Interviewer: The target is a Mov34/MPN/PAD-1 family protein from Gammaproteobacteria: IGKHILLTMNRIWISEELVDTIITEIVSYAPLETGGAFFGYQAENNDIVITHLISSGPKAKHKKFSFEPDQEYQLSQMEIIYYENEGRLSYLGDWHSHPVSSP

The starting antibody Fv, numbered sequentially along each chain, is: VH: EVQLVESGGGLVQPGGSLRLSCAASEFTISSYSMSWVRQAPGKGLEWVSVILTAGSTYYADSVKGRFTISRDSSKNTLYLQMNSLRAEDTAVYYCARLKFPPYFEYWGQGTLVTVSS VL: DIQMTQPPSPLFASVGDRVTITCRASQSINNNLAWYQQKPGKAPKLLIYKASTLQSGVPSRFSGSGSETEFTLTISSLQPDDFATYYCQQYYGLPTTFGQGTKVEIK

The two are predicted to dock like this:
């Protein structure tokens, strides 16, 4: 695992590479919303370690004030990561961007 | 209502082969991960195999290389091809629909496989 | 493999009793635990998932509690329909595994 950036809340670990991926995604879609899912594990000390990002998917709907992920794609990716890692990794949560304030 | 109906069980000699079928109704089989779970007579439950929504397959170590899970979306049917059967494969075989993470939401009534000389 | 241990069968009870069935995991499984009911000659039926969430259509007399390694299924007032074998399942890791079952029999 590469470098990790400790987020100051909730003791969450995520690599610089994954953060850069999120930022790149946000910039490429602005002013439209985008998002994804976090996958990883809870360490023995209760820290959360994010190891994978699951993209919004090819059928996601990106709009100025809303975002609708490709749920079928995301479920499929979650299943693959889970089984390929012998169940050691799990869904941790979602993220999405708000590049423009909502009316 | 969701229904799963297994068929194809029977008596087979050690080393033999058998193909189980599980017909699904009230849902599209390829939209869900599907699994086989078995229960030896008088014993508990043992997971056997899964086919994911995307089609990837995974197996318990006890059946790897001998069993193959598959599905046919046009017939809305799940299959388990069982080769090189052993006495310890004797069980009622259930097909089941999974959620993620994988608990077994709906079960069929099962089909008995007996492996005996 | 994660081993799931249930108390020895049978557990004898009368209609109206509060019945508690325990399940222990060999390591922490967070709340990734399900409970199933199985009657003789029938398929298992999902009762509870995520340790405490009741499956749709399951009577409210069933409840689940616990986390990490210790889990309980409780039947608040046993009904005639509840005499069955109960299995716990962990779905935290692969392979997913089941307890040996706890049979609830009439006293």
């Amino acid at each position: 695992i590469g470098k990790h950036i400790l987020l100051t809340m909730n003791r969450i670990w995520i690599s610089e590479e994954l953060v850069d991926t999120i930022i790149t995604e946000i910039v490429s879609y602005a002013p439209l919303e985008t998002g994804g899912a976090f996958f990883g594990y809870q360490a023995e000390n209760n820290d959360i370690v994010i190891t994978h990002l699951i993209s919004s998917g090819p059928k996601a709907k990106h709009k100025k004030f809303s975002f609708e992920p490709d749920q079928e794609y995301q479920l499929s990716q979650m299943e693959i990561i889970y089984y390929e890692n012998e169940g050691r990794l799990s869904y941790l949560g979602d993220w999405h961007s708000h590049p423009v304030s909502s009316p | 209502e969701v229904q799963l109906v297994e068929s194809g069980g029977g008596l087979v000699q050690p080393g033999g082969s058998l193909r189980l079928s599980c017909a699904a109704s009230e849902f599209t089989i390829s939209s869900y991960s599907m699994s086989w779970v078995r229960q030896a007579p008088g014993k508990g439950l043992e997971w056997v195999s899964v086919i994911l929504t995307a089609g990837s397959t995974y197996y318990a170590d006890s059946v790897k290389g001998r069993f193959t899970i598959s599905r046919d979306s046009s017939k809305n049917t799940l299959y388990l091809q069982m080769n090189s059967l052993r006495a310890e494969d004797t069980a009622v075989y259930y097909c089941a629909r999974l959620k993620f993470p994988p608990y077994f939401e709906y079960w069929g009534q099962g089909t008995l496989v007996t492996v005996s000389s | 493999d994660i081993q799931m241990t249930q108390p020895p069968s049978p557990l004898f009870a009368s209609v109206g009793d509060r019945v508690t069935i325990t399940c222990r995991a060999s390591q922490s499984i967070n709340n990734n635990l399900a409970w199933y009911q199985q009657k003789p000659g029938k398929a298992p039926k999902l009762l509870i998932y995520k340790a405490s969430t009741l499956q749709s259509g399951v009577p409210s007399r069933f409840s689940g509690s616990g986390s990490e390694t210790e889990f309980t299924l409780t039947i608040s007032s046993l009904q005639p329909d509840d005499f069955a074998t109960y299995y716990c399942q962990q779905y935290y890791g692969l392979p997913t595994t089941f307890g040996q079952g706890t049979k609830v029999e009439i006293k």

Designer: Every structure and outcome here is a computed prediction, with nothing measured in a lab.

Interviewer: What does heavy-chain Glu105 to Ala do?

Designer: It is predicted to diminish binding sharply. This CDR-H3 glutamate has no stable contact with the target, yet the mutant cannot be placed reliably. The contacts don't explain why.

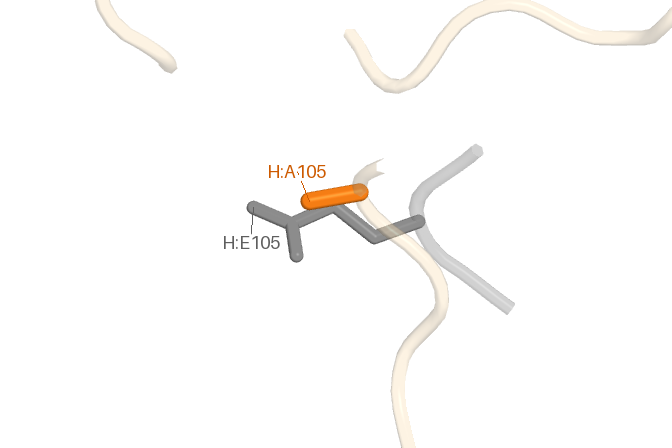
Heavy-chain Glu105 to Ala, old side chain gray and new orange, with no target residue (blue in other close-ups) near enough to draw. These views use one predicted model apiece and draw its polar contacts as dashes; a bond that most other predictions lack is treated as absent in the text.

Interviewer: And heavy-chain Ser33 to Asp, in CDR-H1?

Designer: It comes out behind in the prediction. Serine hydrogen-bonds to target Glu79, whereas aspartate puts a like charge beside it, and heavy-chain Thr53 loses its own bond to that glutamate. Repulsion is the likely cause.

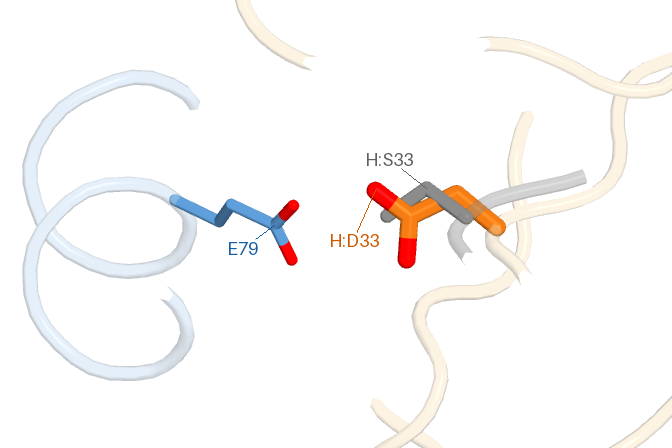
Heavy-chain Ser33 to Asp, with target Glu79.

Interviewer: What about heavy-chain Leu98 to Ile and Phe100 to Lys, with light-chain Tyr92 to Asn?

Designer: Predicted binding is greatly reduced, and no credible complex emerges. Leu98 and Tyr92 only graze the target, but Phe100 in CDR-H3 lies against its helix at Leu75, Met78, Glu79 and Tyr82. Lysine probably suits that largely nonpolar patch poorly, though its effect isn't isolated.

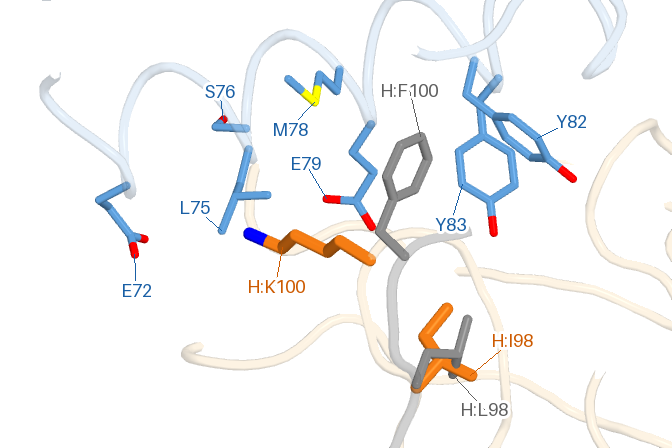
Heavy-chain Phe100 to Lys and Leu98 to Ile, near target Leu75, Met78, Glu79, Tyr82 and Tyr83.

Interviewer: In CDR-H2, heavy-chain Val50 to Lys and Thr53 to Val?

Designer: The pair underperforms badly in silico, leaving the binding mode uncertain. Val50 rests on target Tyr83, and Thr53 hydrogen-bonds to target Glu79. Adding a charge at the first or removing the hydroxyl at the second could be responsible.

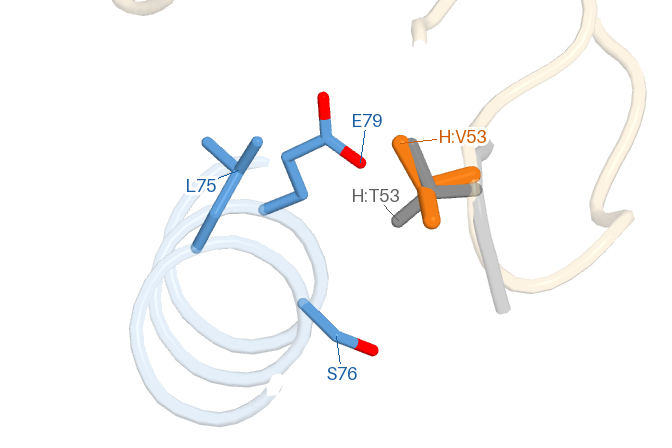
Heavy-chain Thr53 to Val, with target Leu75, Ser76 and Glu79.

Interviewer: Heavy-chain Pro102 to Leu with light-chain Tyr92 to Arg?

Designer: That is expected to reduce affinity. Proline contacts target Tyr82 and Tyr83, while leucine keeps only Tyr82, and the arginine stays peripheral. Heavy-chain Pro101 picks up target Tyr82, but light-chain Leu94 loses it, and heavy-chain Leu52 loses target Ile80. The rigid proline may help shape the fit.

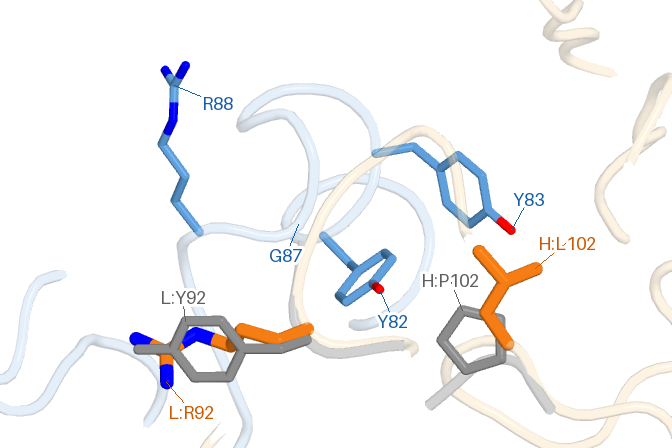
Light-chain Tyr92 to Arg and heavy-chain Pro102 to Leu, with target Tyr82, Tyr83, Gly87 and Arg88.

Interviewer: How about heavy-chain Thr53 to Ser, plus light-chain Tyr92 to Trp and Leu94 to Val?

Designer: Predicted binding is essentially unchanged, so the starting design remains the incumbent. In CDR-L3, valine preserves leucine's packing against target Tyr82, Tyr83 and Glu86 and its backbone bond to Glu86. Tryptophan skims the surface as tyrosine does, and serine gives up the hydrogen bond to target Glu79 at no evident net cost.

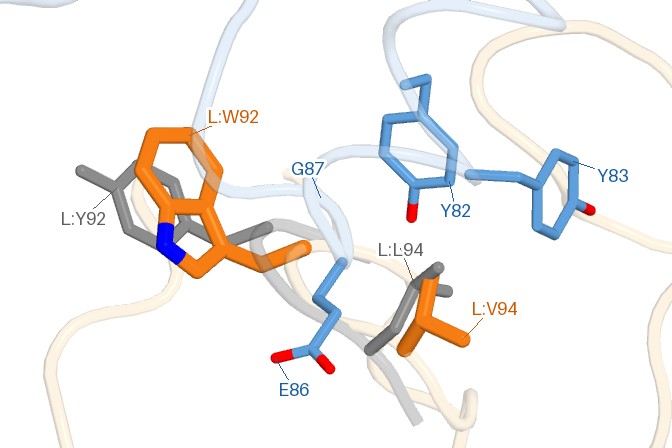
Light-chain Leu94 to Val and Tyr92 to Trp, with target Tyr82, Tyr83, Glu86 and Gly87.

Interviewer: What happens with heavy-chain Ser56 to Asn?

Designer: It comes out ahead in the prediction and becomes the incumbent. Serine hardly reaches target Ile80, while the longer asparagine settles against it. Nearby in CDR-H2, heavy-chain Tyr58 gains a hydrogen bond to target Glu84. Both contacts plausibly help.

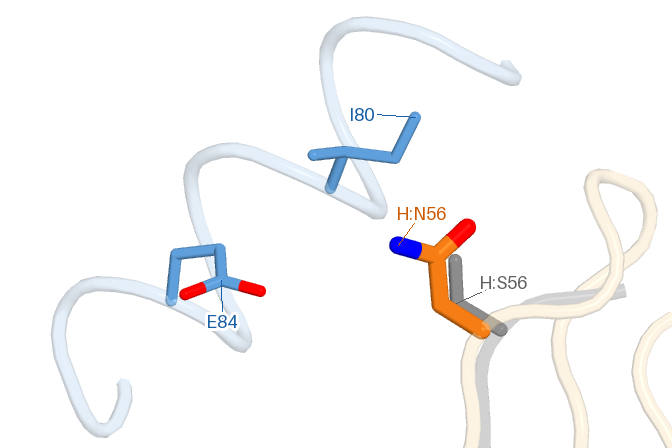
Heavy-chain Ser56 to Asn, with target Ile80 and Glu84.

Interviewer: Now heavy-chain Leu98 to Thr and Glu105 to Ala, with light-chain Tyr92 to Gly?

Designer: Together they are predicted to boost binding, and all three carry forward. Thr98 brushes target Tyr83, Gly92 stays marginal, and Ala105 has no lasting contact. The gains appear elsewhere: heavy-chain Thr53 adds a backbone hydrogen bond to target Glu79, and heavy-chain Phe100 reaches target Phe39. Perhaps the loops resettle, but no single mutation can take the credit. Glu105 to Ala, so costly alone in the starting design, evidently depends on context.

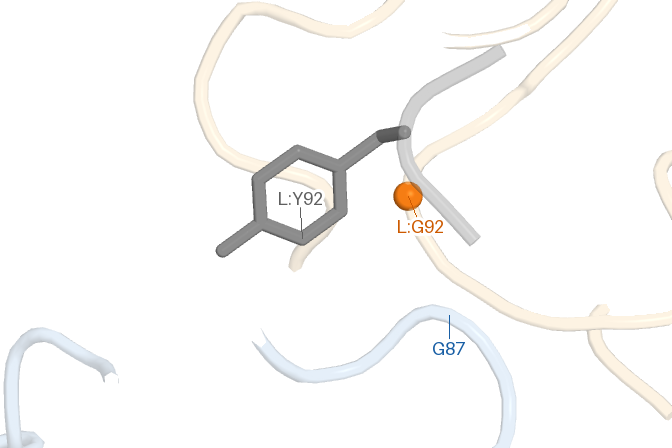
Light-chain Tyr92 to Gly, with target Gly87.

Interviewer: Heavy-chain Asn56 to Gly and Pro101 to Leu, with light-chain Tyr91 to Glu?

Designer: This design falls far behind the incumbent in the prediction. Target Ile80 loses its packing with both heavy-chain position 56 and Leu52, and heavy-chain Phe100 slips off target Glu79. Leu101 gains contact with target Glu79 and Tyr82, and Glu91 keeps the backbone bond to target Tyr82, but these apparently don't compensate.

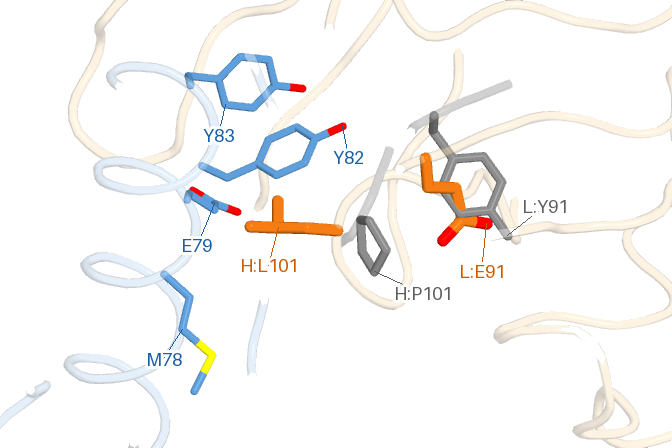
Heavy-chain Pro101 to Leu and light-chain Tyr91 to Glu, with target Met78, Glu79, Tyr82 and Tyr83.

Interviewer: And light-chain Leu94 to Trp alone?

Designer: It is expected to reduce affinity greatly. The backbone bond to target Glu86 survives, but packing against target Tyr82 and Gly87 goes, and heavy-chain Asn56 loses target Ile80. Since valine is tolerated in an earlier combination, the indole is probably too bulky here.

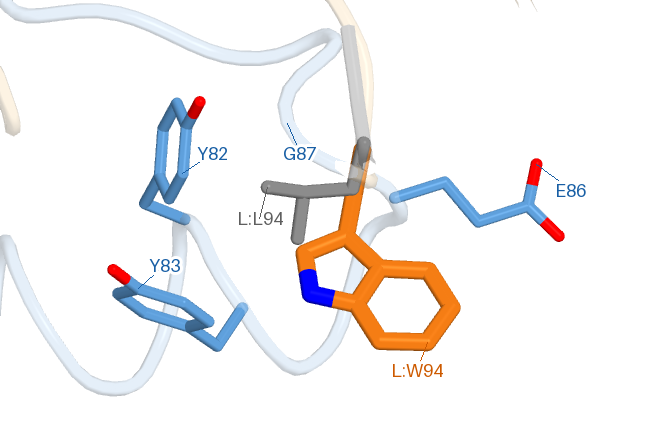
Light-chain Leu94 to Trp, with target Tyr82, Tyr83, Glu86 and Gly87.

Interviewer: What of heavy-chain Phe100 to Trp, with light-chain Tyr91 to Pro and Gly92 to Asp?

Designer: They underperform severely in silico, with no dependable bound arrangement. Tryptophan may overfill phenylalanine's site, proline may distort the backbone that bonds to target Tyr82, and aspartate adds charge at the rim. These possibilities can't be separated.

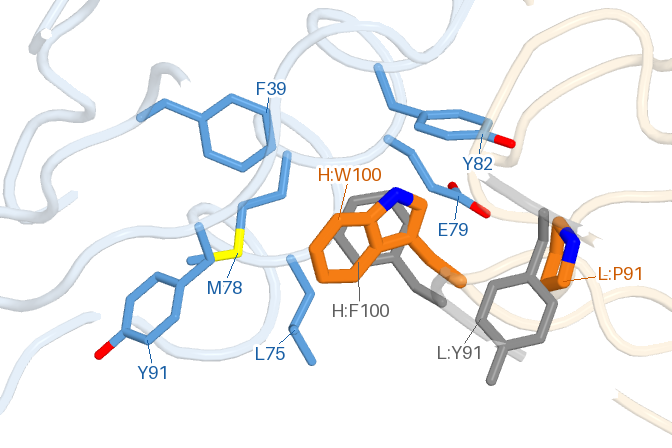
Heavy-chain Phe100 to Trp and light-chain Tyr91 to Pro, near target Phe39, Leu75, Met78, Glu79 and Tyr82.

Interviewer: Heavy-chain Asn56 to Phe with light-chain Gly93 to Phe?

Designer: Predicted binding is reduced. Phe56 still covers target Ile80. Where Gly93 lightly meets the target, Phe93 leans on its Arg88, while light-chain Leu94 loses target Gly87. The extra bulk may nudge CDR-L3 out of position, though either mutation could matter.

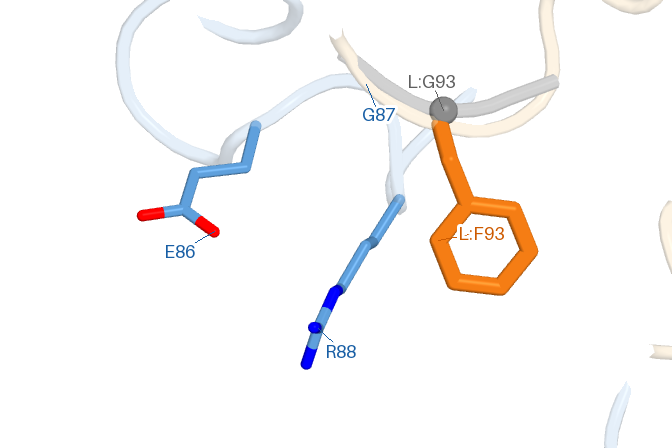
Light-chain Gly93 to Phe, with target Glu86, Gly87 and Arg88.

Interviewer: How do heavy-chain Phe100 to Gly and light-chain Tyr91 to Asp and Leu94 to Pro fare?

Designer: They are predicted to diminish binding greatly. Glycine trades all the ring's packing for a backbone bond to target Glu79, which loses its bonds to heavy-chain Thr53. Asp91 drops the backbone bond to target Tyr82, although light-chain Gly93 forms one. Pro94 retains its packing but loses the bond to target Glu86, consistent with proline's missing amide hydrogen.

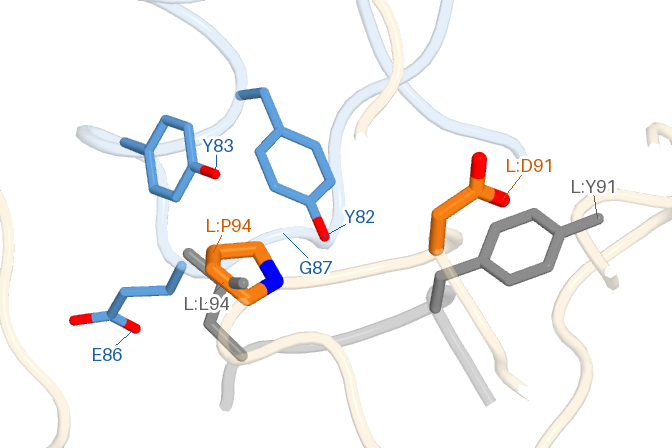
Light-chain Leu94 to Pro and Tyr91 to Asp, with target Tyr82, Tyr83, Glu86 and Gly87.

Interviewer: Heavy-chain Lys99 to Glu with light-chain Thr96 to Leu?

Designer: This pair is expected to enhance affinity, and both join the incumbent. Neither residue at position 99 holds a target contact. Leu96 newly grazes target Tyr82, while light-chain Leu94 loses target Gly87. A more hydrophobic neighbour might suit that tyrosine, but the contacts explain little of the gain.

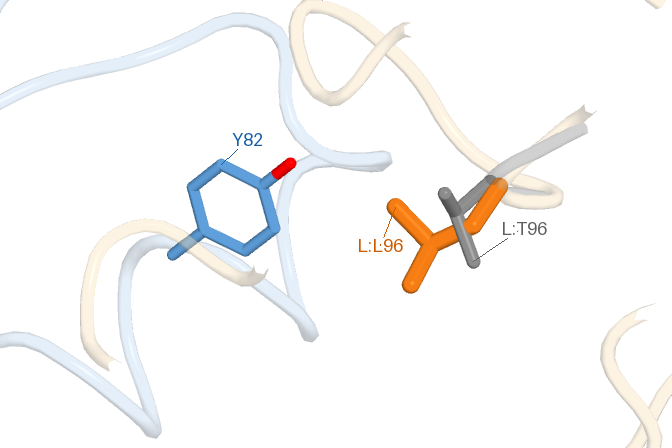
Light-chain Thr96 to Leu, with target Tyr82.

Interviewer: What about heavy-chain Phe100 to Tyr, with light-chain Gly93 to Leu and Leu94 to Phe?

Designer: Predicted binding is sharply reduced. Tyr100 loses target Phe39 and Tyr82, Phe94 also loses Tyr82, and heavy-chain Tyr58 lets go of target Glu84, although Leu93 gains target Arg88. The result at position 94 echoes tryptophan's, again suggesting that an aromatic ring fits poorly, but all three mutations may contribute.

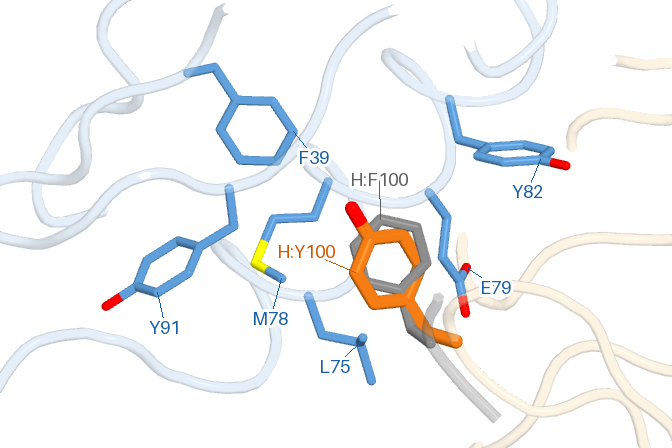
Heavy-chain Phe100 to Tyr, near target Phe39, Leu75, Met78, Glu79 and Tyr82.

Interviewer: Heavy-chain Ser33 to Ala with light-chain Tyr91 to Asn?

Designer: The design comes out about level in the prediction, so the incumbent stays. Alanine forfeits the hydrogen bond to target Glu79, and Asn91 maintains the backbone bond to target Tyr82. This suggests that aspartate's trouble at position 33 lies more in its charge than in the lost bond.

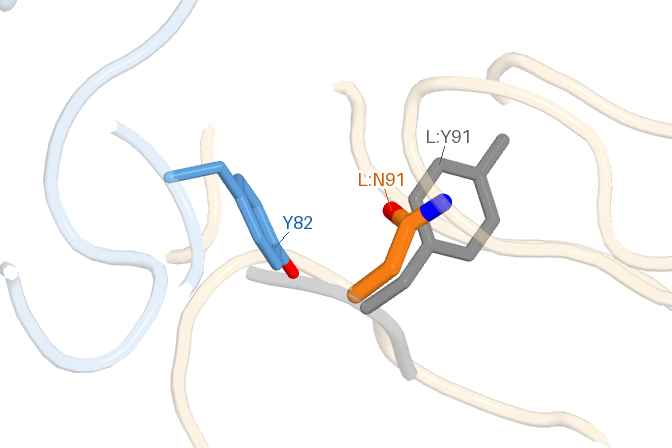
Light-chain Tyr91 to Asn, with target Tyr82.

Interviewer: And light-chain Tyr91 to Phe?

Designer: Predicted binding is about unchanged, and the mutation isn't kept. The bond to target Tyr82 comes from the backbone and persists, which probably makes the side-chain hydroxyl dispensable.

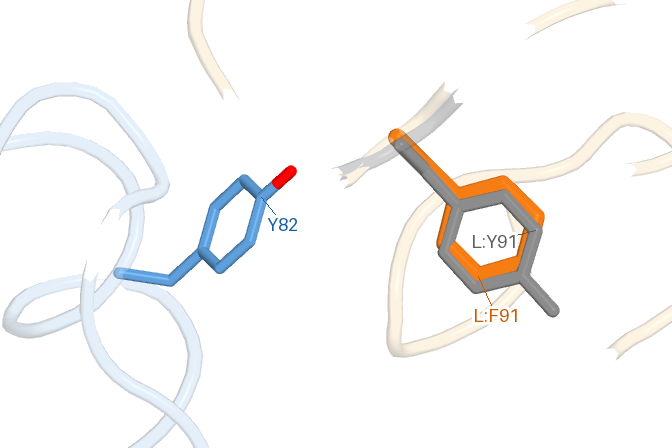
Light-chain Tyr91 to Phe, with target Tyr82.

Interviewer: Which design is best overall?

Designer: The one carrying heavy-chain Ser56 to Asn, Leu98 to Thr, Lys99 to Glu and Glu105 to Ala, with light-chain Tyr92 to Gly and Thr96 to Leu. It far outperforms the start in silico, with a confidently predicted interface. Its sequence is: VH: EVQLVESGGGLVQPGGSLRLSCAASEFTISSYSMSWVRQAPGKGLEWVSVILTAGNTYYADSVKGRFTISRDSSKNTLYLQMNSLRAEDTAVYYCARTEFPPYFAYWGQGTLVTVSS VL: DIQMTQPPSPLFASVGDRVTITCRASQSINNNLAWYQQKPGKAPKLLIYKASTLQSGVPSRFSGSGSETEFTLTISSLQPDDFATYYCQQYGGLPLTFGQGTKVEIK

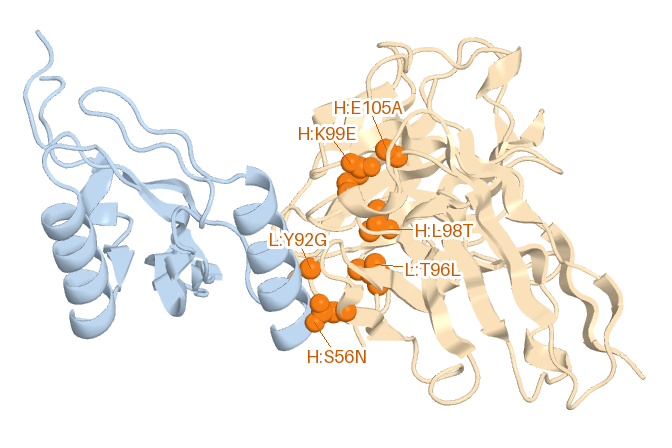
The final complex, target pale blue and binder pale orange, with side chains that differ from the start as orange spheres.

Interviewer: So what does this target want from a binder?

Designer: The predictions favor a snug, largely hydrophobic fit along the target helix from Leu75 to Glu84. Heavy-chain Phe100 covers the patch around target Phe39, Met78 and Tyr82, and every design replacing it falls far behind, though always with other mutations. Heavy-chain Val50, Leu52 and Pro102 supply nonpolar packing around target Tyr83. Light-chain position 94 does best with leucine or valine, fitting against both target tyrosines while its backbone bonds to target Glu86.

Around that core, they favor small, uncharged residues at heavy-chain positions 33 and 53 facing target Glu79, heavy-chain Asn56 against target Ile80, and heavy-chain Tyr58 bonding to target Glu84. Light-chain position 91 works through its backbone and accepts tyrosine, phenylalanine or asparagine.

They argue against a negative charge beside target Glu79 and an aromatic ring at light-chain position 94. On the weaker evidence of combined mutations, they also discourage lysine at heavy-chain positions 50 and 100, bulk at light-chain position 93, and proline at light-chain positions 91 and 94.